Engineer: The target is an ABM domain-containing protein from Bacteroidota, possibly just one domain of it, and the binder is a nanobody.

Target sequence: MSTTAEIICVAAEWRTRPEHVDTICRLMREAATAVRAHEPGNLLYVAHQDPKDPAHFLFYEQYANQAALDAHVASAHYKELVAAQIVPLLTERNVTLYRLLA

Starting nanobody: QVQLVESGGGLVQAGGSLRLSCAASGRIDSRYLLGWFRQAPGKERESVAAIFADGTITHYADSVKGRFTISRDNSKNTVYLQMNSLKPEDTAVYYCAALNLLRSATKDVYNYWGQGTQVTVSS

Structure prediction before any mutation:
């Protein structure tokens, strides 16, 4: 059972080139499906697209603890979808970690 | 803090081979993705290949598939790029880069970059 103090929140903000927007959208949906199916330690994994800038994206994520976050970045689906396909298409990547406050 | 130093570049005839090395200092754990990039004159920097700290290879650029191999040694402090069947189009400055997957990156997405090593392939 995770406590609020152990929960790790991640805001992963991404930008890509206009020609890659459709590809990123597809990959983000695939990643969300895979995380929900395979990561019991993930508590939330939600993809967002900026309505004012289609090339600007956010994943908001929550993990039960550090081990769950480590398992996320070590997972086959993260490696295959995010690291191998999304990251090479990004022009900007901003990742911020938070503790869950309320 | 991660520092990266490339070596192994040089002049080679088309069809030849080179092996680039990237010595990493500092802690490289399972959170890191290590990559090779290249930038030819007048072109944007492009990703060539990347490998996780645990040895899992993520990708190769289509232009190098079947010719280049990324690898790590068992100490996990050095990343290699074996470049076979070199073409004049492979001429570029090659950069080693490291990305901590749990931290923000700079303009080029990867957090840490080496100084680069020149590879020149003559026809």

Where is the site?

Analyst: It spans a helical stretch around target Val73 to Pro88, the strand residues that follow, and Arg17 in a loop. Numbering runs sequentially along each chain, without an antibody scheme. All structures and binding outcomes here are computed, and none is backed by experiment.

Engineer: Each step is compared with the baseline, the best design so far, and only improvements carry forward. What does Ala105→Pro in CDR3 do?

Analyst: It is predicted to impair binding. Ala105 forms a backbone hydrogen bond with target Arg93, while proline holds no steady contact. Proline lacks an amide hydrogen and restricts the backbone, so it probably suits this strand pairing poorly.

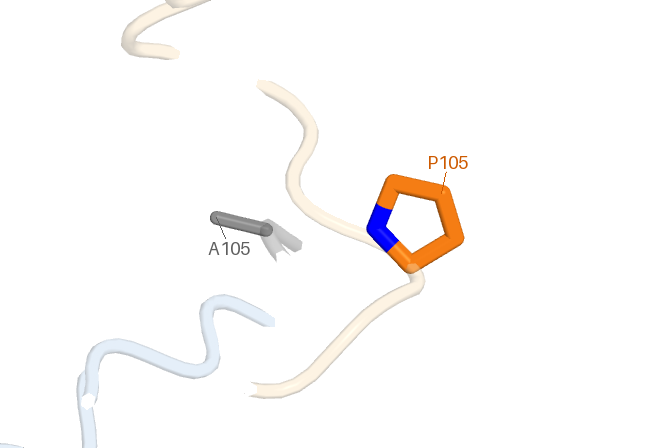
Ala105→Pro, with the old binder overlaid on the new pose and no target residue near enough to draw; close-ups show old side chains gray, new ones orange and target residues blue. Only one of the repeated predictions is pictured each time, with dashes for its possible hydrogen bonds; the description keeps to bonds found in a majority of the models.

Engineer: And Leu101→Tyr, also in CDR3?

Analyst: This too is predicted to impair binding. Leucine rests against target Val73 and Tyr78, and its backbone bonds to Arg93. Tyrosine keeps Val73, reaches Leu69 and hydrogen-bonds to Asp70, but gives up Tyr78 and Arg93. Other CDR3 residues gain bonds to Arg93, apparently without compensating.

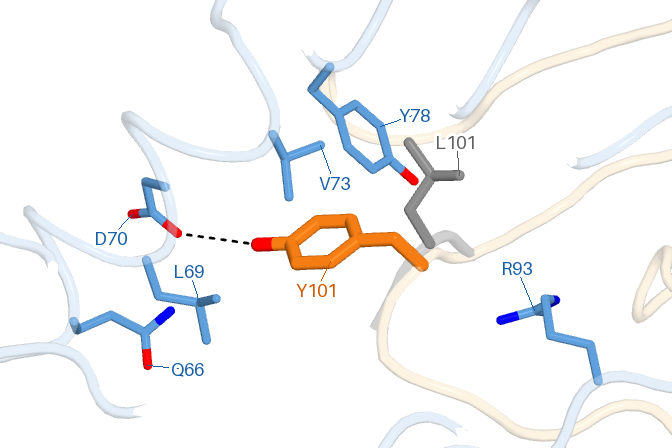
Leu101→Tyr with target Leu69, Asp70, Val73, Tyr78 and Arg93.

Engineer: What about Thr56→Asp and His59→Ile in CDR2, with Ser104→Leu in CDR3?

Analyst: Together they are predicted to impair binding. Asp56 turns a marginal contact with target Lys79 into a salt bridge, and Ile59 settles against Ala84. Leu104 bonds to Val95 through its backbone but loses serine's hydrogen bond to Asn94, and binder Arg103 releases target Arg93. Those losses may outweigh the gains.

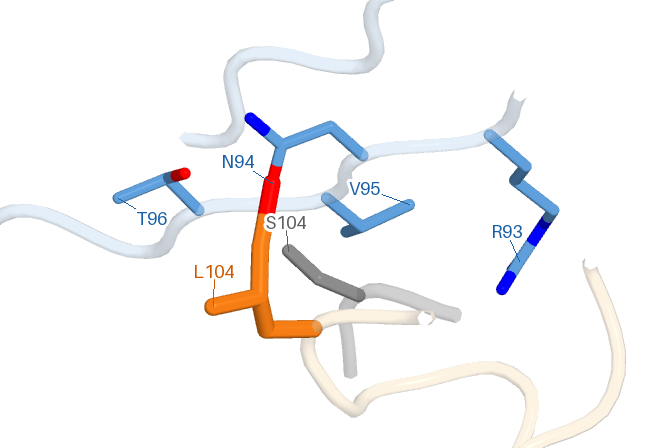
Ser104→Leu beside target Arg93, Asn94, Val95 and Thr96.

Engineer: Suppose we combine Thr56→Met in CDR2 with Leu102→Pro and Ser104→Asp in CDR3?

Analyst: That is predicted to impair binding severely, and the nanobody cannot be placed reliably. In the baseline, Leu102 covers target Leu69 and Val73, and Ser104 bonds to Asn94 and Val95. Proline might distort the loop, but no single substitution can be blamed.

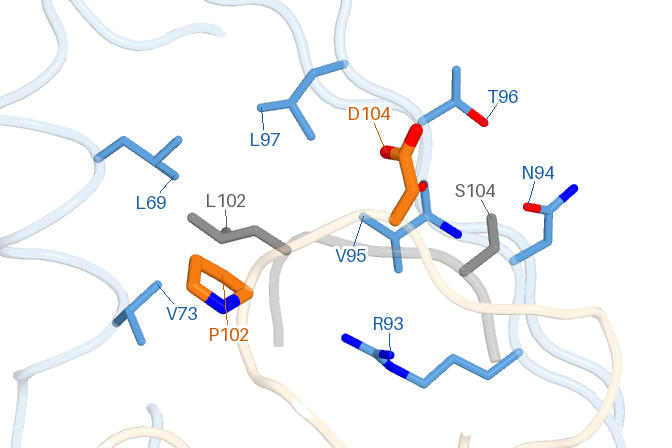
Leu102→Pro and Ser104→Asp with target Leu69, Val73 and Arg93 to Leu97.

Engineer: How do Arg31→Tyr in CDR1, Phe52→Val in CDR2 and Leu101→Tyr fare together?

Analyst: They are predicted to improve binding, and all three enter the baseline. Arg31 only grazes the target, whereas Tyr31 lies against its hydrophobic Val73. The smaller Val52 keeps target Lys79 but releases Ala83. Tyr101 now meets Tyr78 and Ala83 and retains the backbone bond to Arg93, while binder Leu33 gains Ala83, Val87 and Pro88.

Since Tyr101 alone is unfavorable, its neighbors seem to matter. Removing the phenylalanine ring may make room around target Ala83, though this step cannot apportion the credit.

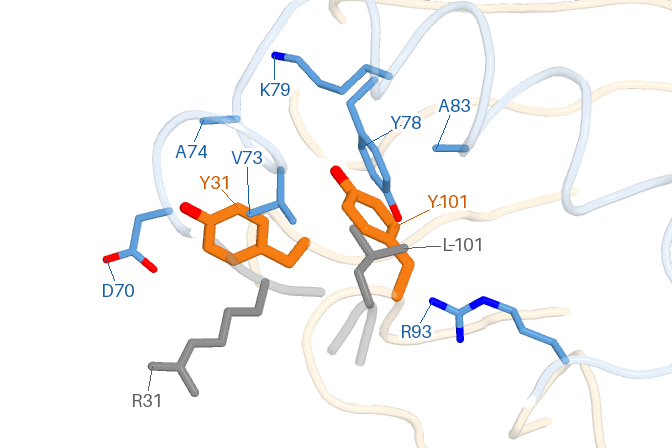
Leu101→Tyr and Arg31→Tyr with target Val73, Tyr78, Ala83 and Arg93.

Engineer: From there, what of Tyr31→Leu, with Ser104→Gln and Asp108→Trp in CDR3?

Analyst: The set is predicted to impair binding sharply. Position 31 loses target Val73, although binder Tyr32 takes it up. Position 104 stays peripheral, and 108 still has no steady partner. Binder Leu33 also loses Pro88 and Tyr101 loses Ala83, suggesting a looser hydrophobic fit.

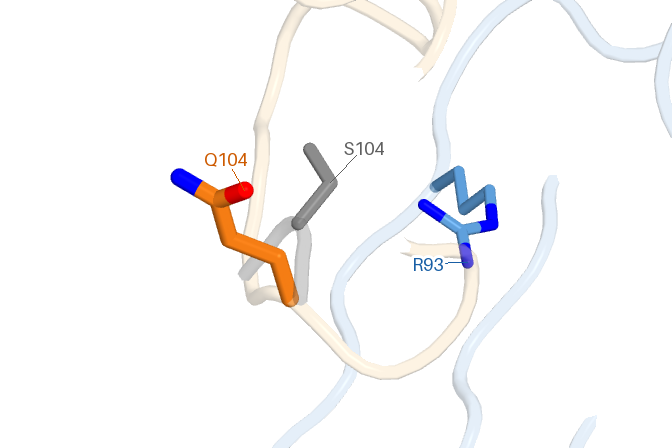
Ser104→Gln near target Arg93.

Engineer: And Leu33→Ser in CDR1, with Tyr101→Phe and Tyr110→Phe in CDR3?

Analyst: These are predicted to impair binding greatly, leaving no trustworthy pose. The original side chains together cover target Tyr78, Ala83, Val87 and Pro88. Small, polar serine seems a poor match for that surface, but the two missing hydroxyls could also matter.

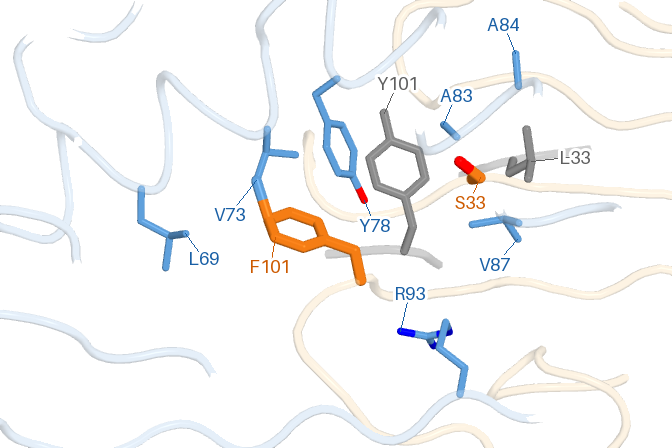
Tyr101→Phe and Leu33→Ser with target Tyr78, Ala83, Val87 and Arg93.

Engineer: What happens with Leu99→Glu, Thr106→Arg and Val109→Gln, all in CDR3?

Analyst: They are predicted to impair binding heavily. Glu99 replaces packing against target Arg93 with a salt bridge, and position 106, previously marginal, bonds to the backbones of Val87, Leu90 and Arg93. But Gln109 only skims the target, where valine nestles along Leu90 to Arg93. The polar gains may not repay the lost packing.

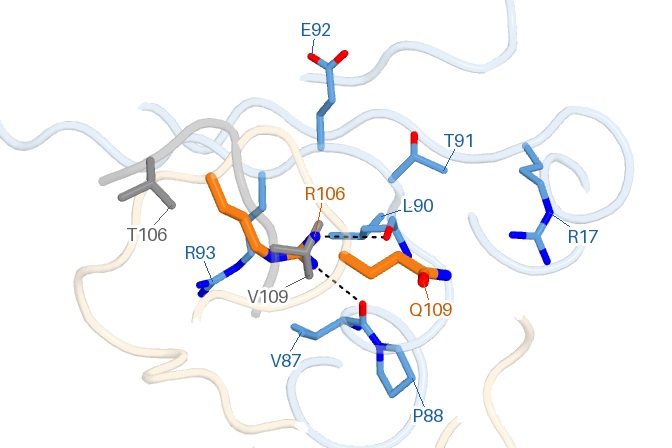
Val109→Gln and Thr106→Arg with target Val87 and Leu90 to Arg93.

Engineer: What does Leu33→Phe do alone?

Analyst: It is predicted to impair binding drastically, and no dependable complex emerges. Leucine fits against target Ala83, Val87 and Pro88. Phenylalanine is also hydrophobic, so its larger, rigid ring is the likely problem.

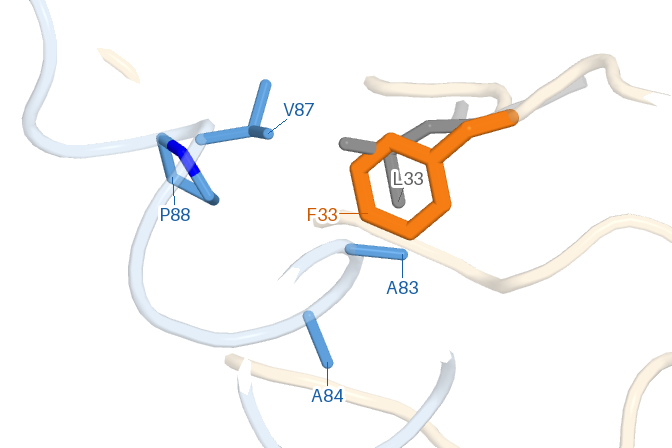
Leu33→Phe with target Ala83, Ala84, Val87 and Pro88.

Engineer: And Val109→Leu?

Analyst: Though conservative, it is predicted to impair binding substantially. Of valine's partners, target Leu90 to Arg93, leucine keeps only Arg93. Binder Ser47 also loses Pro88, and Tyr110 loses Val87. As with glutamine, a longer side chain seems not to fit here.

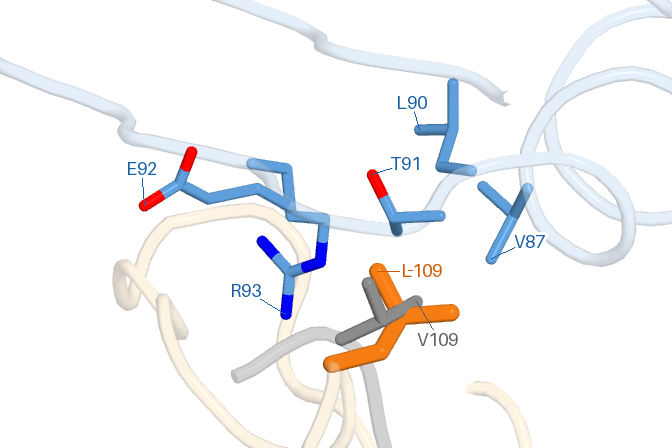
Val109→Leu with target Val87 and Leu90 to Arg93.

Engineer: How about Ala50→Trp in CDR2, with Thr106→Ile and Asp108→Gln in CDR3?

Analyst: The combination is predicted to impair binding markedly. All three gain contact: Trp50 with target Ala84 and Pro88, Ile106 with Asn94, and Gln108 with the Arg93 backbone. However, binder Leu33 and Ser47 lose Pro88, and framework Glu44 loses target Arg17. The bulky tryptophan may displace its neighbors, but it is not tested alone.

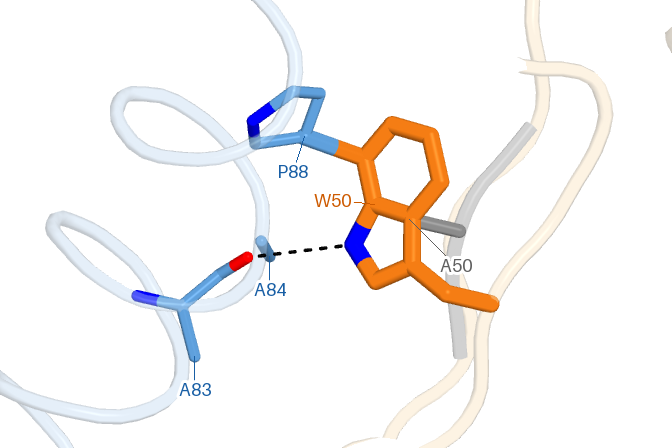
Ala50→Trp with target Ala83, Ala84 and Pro88.

Engineer: What about His59→Tyr in CDR2?

Analyst: It is predicted to impair binding by a wide margin. Histidine lies against target Ala84 and Gln85, while tyrosine trades Gln85 for Pro88. CDR3 gains contacts, but binder Leu33 loses Pro88 and Glu44 loses Arg17. Again, added bulk near Pro88 may unsettle the existing fit.

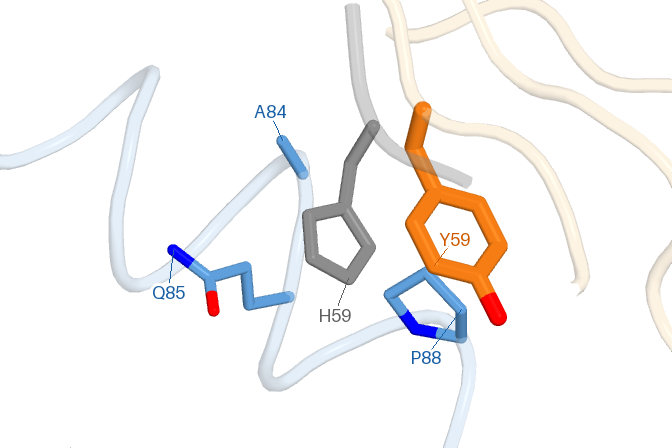
His59→Tyr with target Ala84, Gln85 and Pro88.

Engineer: And Tyr110→Arg?

Analyst: That is predicted to impair binding. The tyrosine covers target Val87 and Pro88, whereas arginine finds no lasting partner. The pose shifts, and binder Leu33 loses Val87 too. A flexible, charged side chain is probably a poor substitute for a ring on this nonpolar patch.

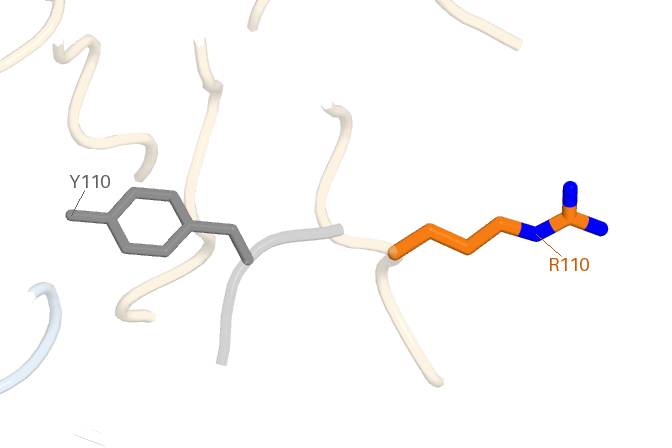
Tyr110→Arg, with the old binder overlaid on the new pose and no target residue near enough to draw.

Engineer: What does Asp54→Thr in CDR2 do?

Analyst: It is predicted to impair binding severely, with no reliable pose. Aspartate forms a salt bridge with target Lys79, which neutral threonine cannot do. That charge pair likely anchors CDR2.

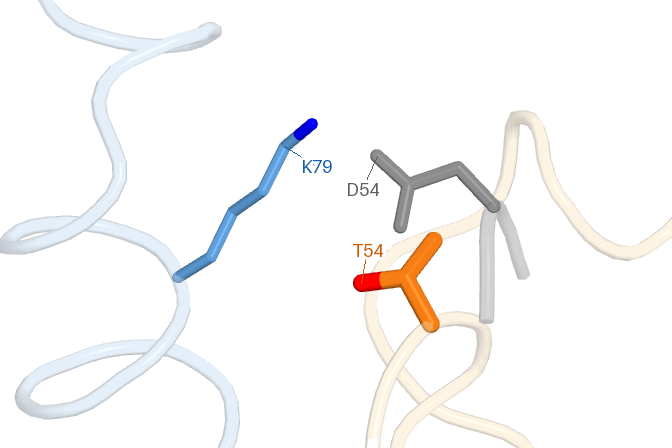
Asp54→Thr with target Lys79.

Engineer: And Leu99→Glu on its own?

Analyst: Alone, it is still predicted to impair binding strongly. Leucine leans on target Arg93, but glutamate makes no steady contact this time. Binder Ser47 and Tyr110 lose Pro88 and Val87, respectively. With or without a salt bridge, glutamate seems unable to replace the nonpolar packing.

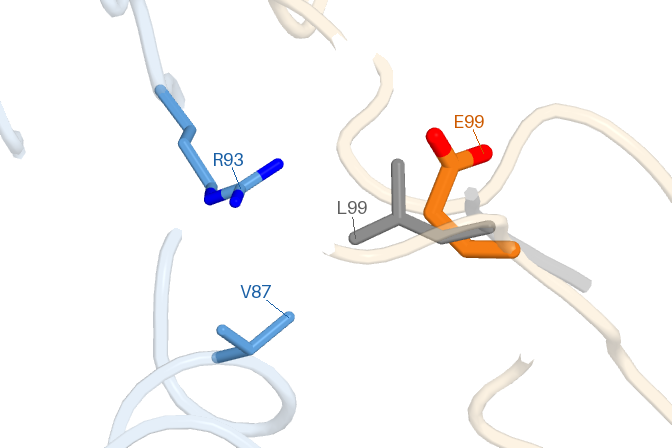
Leu99→Glu with target Val87 and Arg93.

Engineer: How does Lys107→Arg in CDR3 fare?

Analyst: It is predicted to improve binding and joins the baseline. Lysine just brushes target Thr91 and Glu92. Arginine lies against Glu92 and makes backbone hydrogen bonds with Arg93 and Asn94, while binder Ala105 pairs with the Val95 backbone. The charge is unchanged, so better alignment along the strand is the likely benefit.

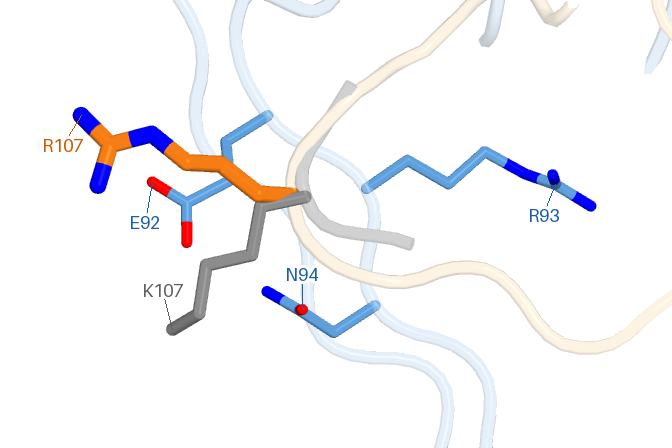
Lys107→Arg with target Glu92, Arg93 and Asn94.

Engineer: And Ile57→Thr in CDR2?

Analyst: This is predicted to improve binding, so it is kept. Both side chains touch target Lys79 and Glu80, and the contacts do not explain the gain. A smaller, polar residue may simply suit those charged neighbors.

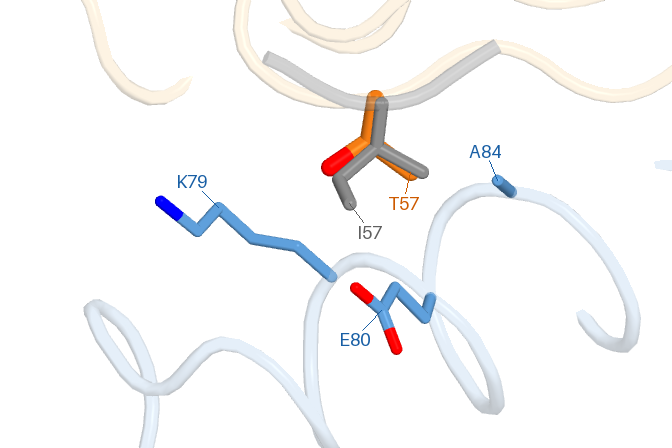
Ile57→Thr with target Lys79, Glu80 and Ala84.

Engineer: Which design is best overall?

Analyst: The one carrying Arg31→Tyr, Phe52→Val, Ile57→Thr, Leu101→Tyr and Lys107→Arg. It is predicted to bind far better than the start, with a confidently modelled interface.

Its sequence: QVQLVESGGGLVQAGGSLRLSCAASGRIDSYYLLGWFRQAPGKERESVAAIVADGTTTHYADSVKGRFTISRDNSKNTVYLQMNSLKPEDTAVYYCAALNYLRSATRDVYNYWGQGTQVTVSS

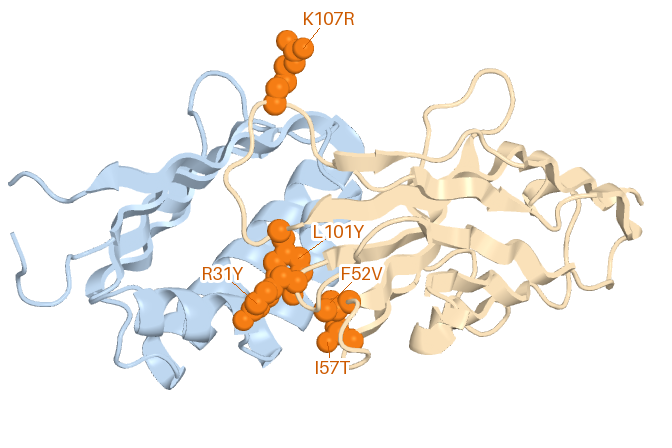
The whole final complex, with the target pale blue, the binder pale orange and side chains that differ from the start as orange spheres.

Engineer: So what does this target want from a binder?

Analyst: The predictions favor closely fitted hydrophobic cover on the helices: binder Leu33 and Tyr110 over target Val87 and Pro88, with His59 beside Ala84. They favor Tyr31, Val52 and Tyr101 as a group, spanning target Val73 to Ala83. Target Lys79 wants an acidic partner at binder position 54, with polar Thr57 nearby. Along the strand, they favor compact Val109, nonpolar Leu99 against target Arg93, and backbone hydrogen bonds from binder Ala105 and Arg107.

They disfavor proline at binder position 105, larger side chains at 33, 59 and 109, glutamate at 99, arginine at 110, and losing the charge at 54. New contacts tend not to help when established packing is given up for them.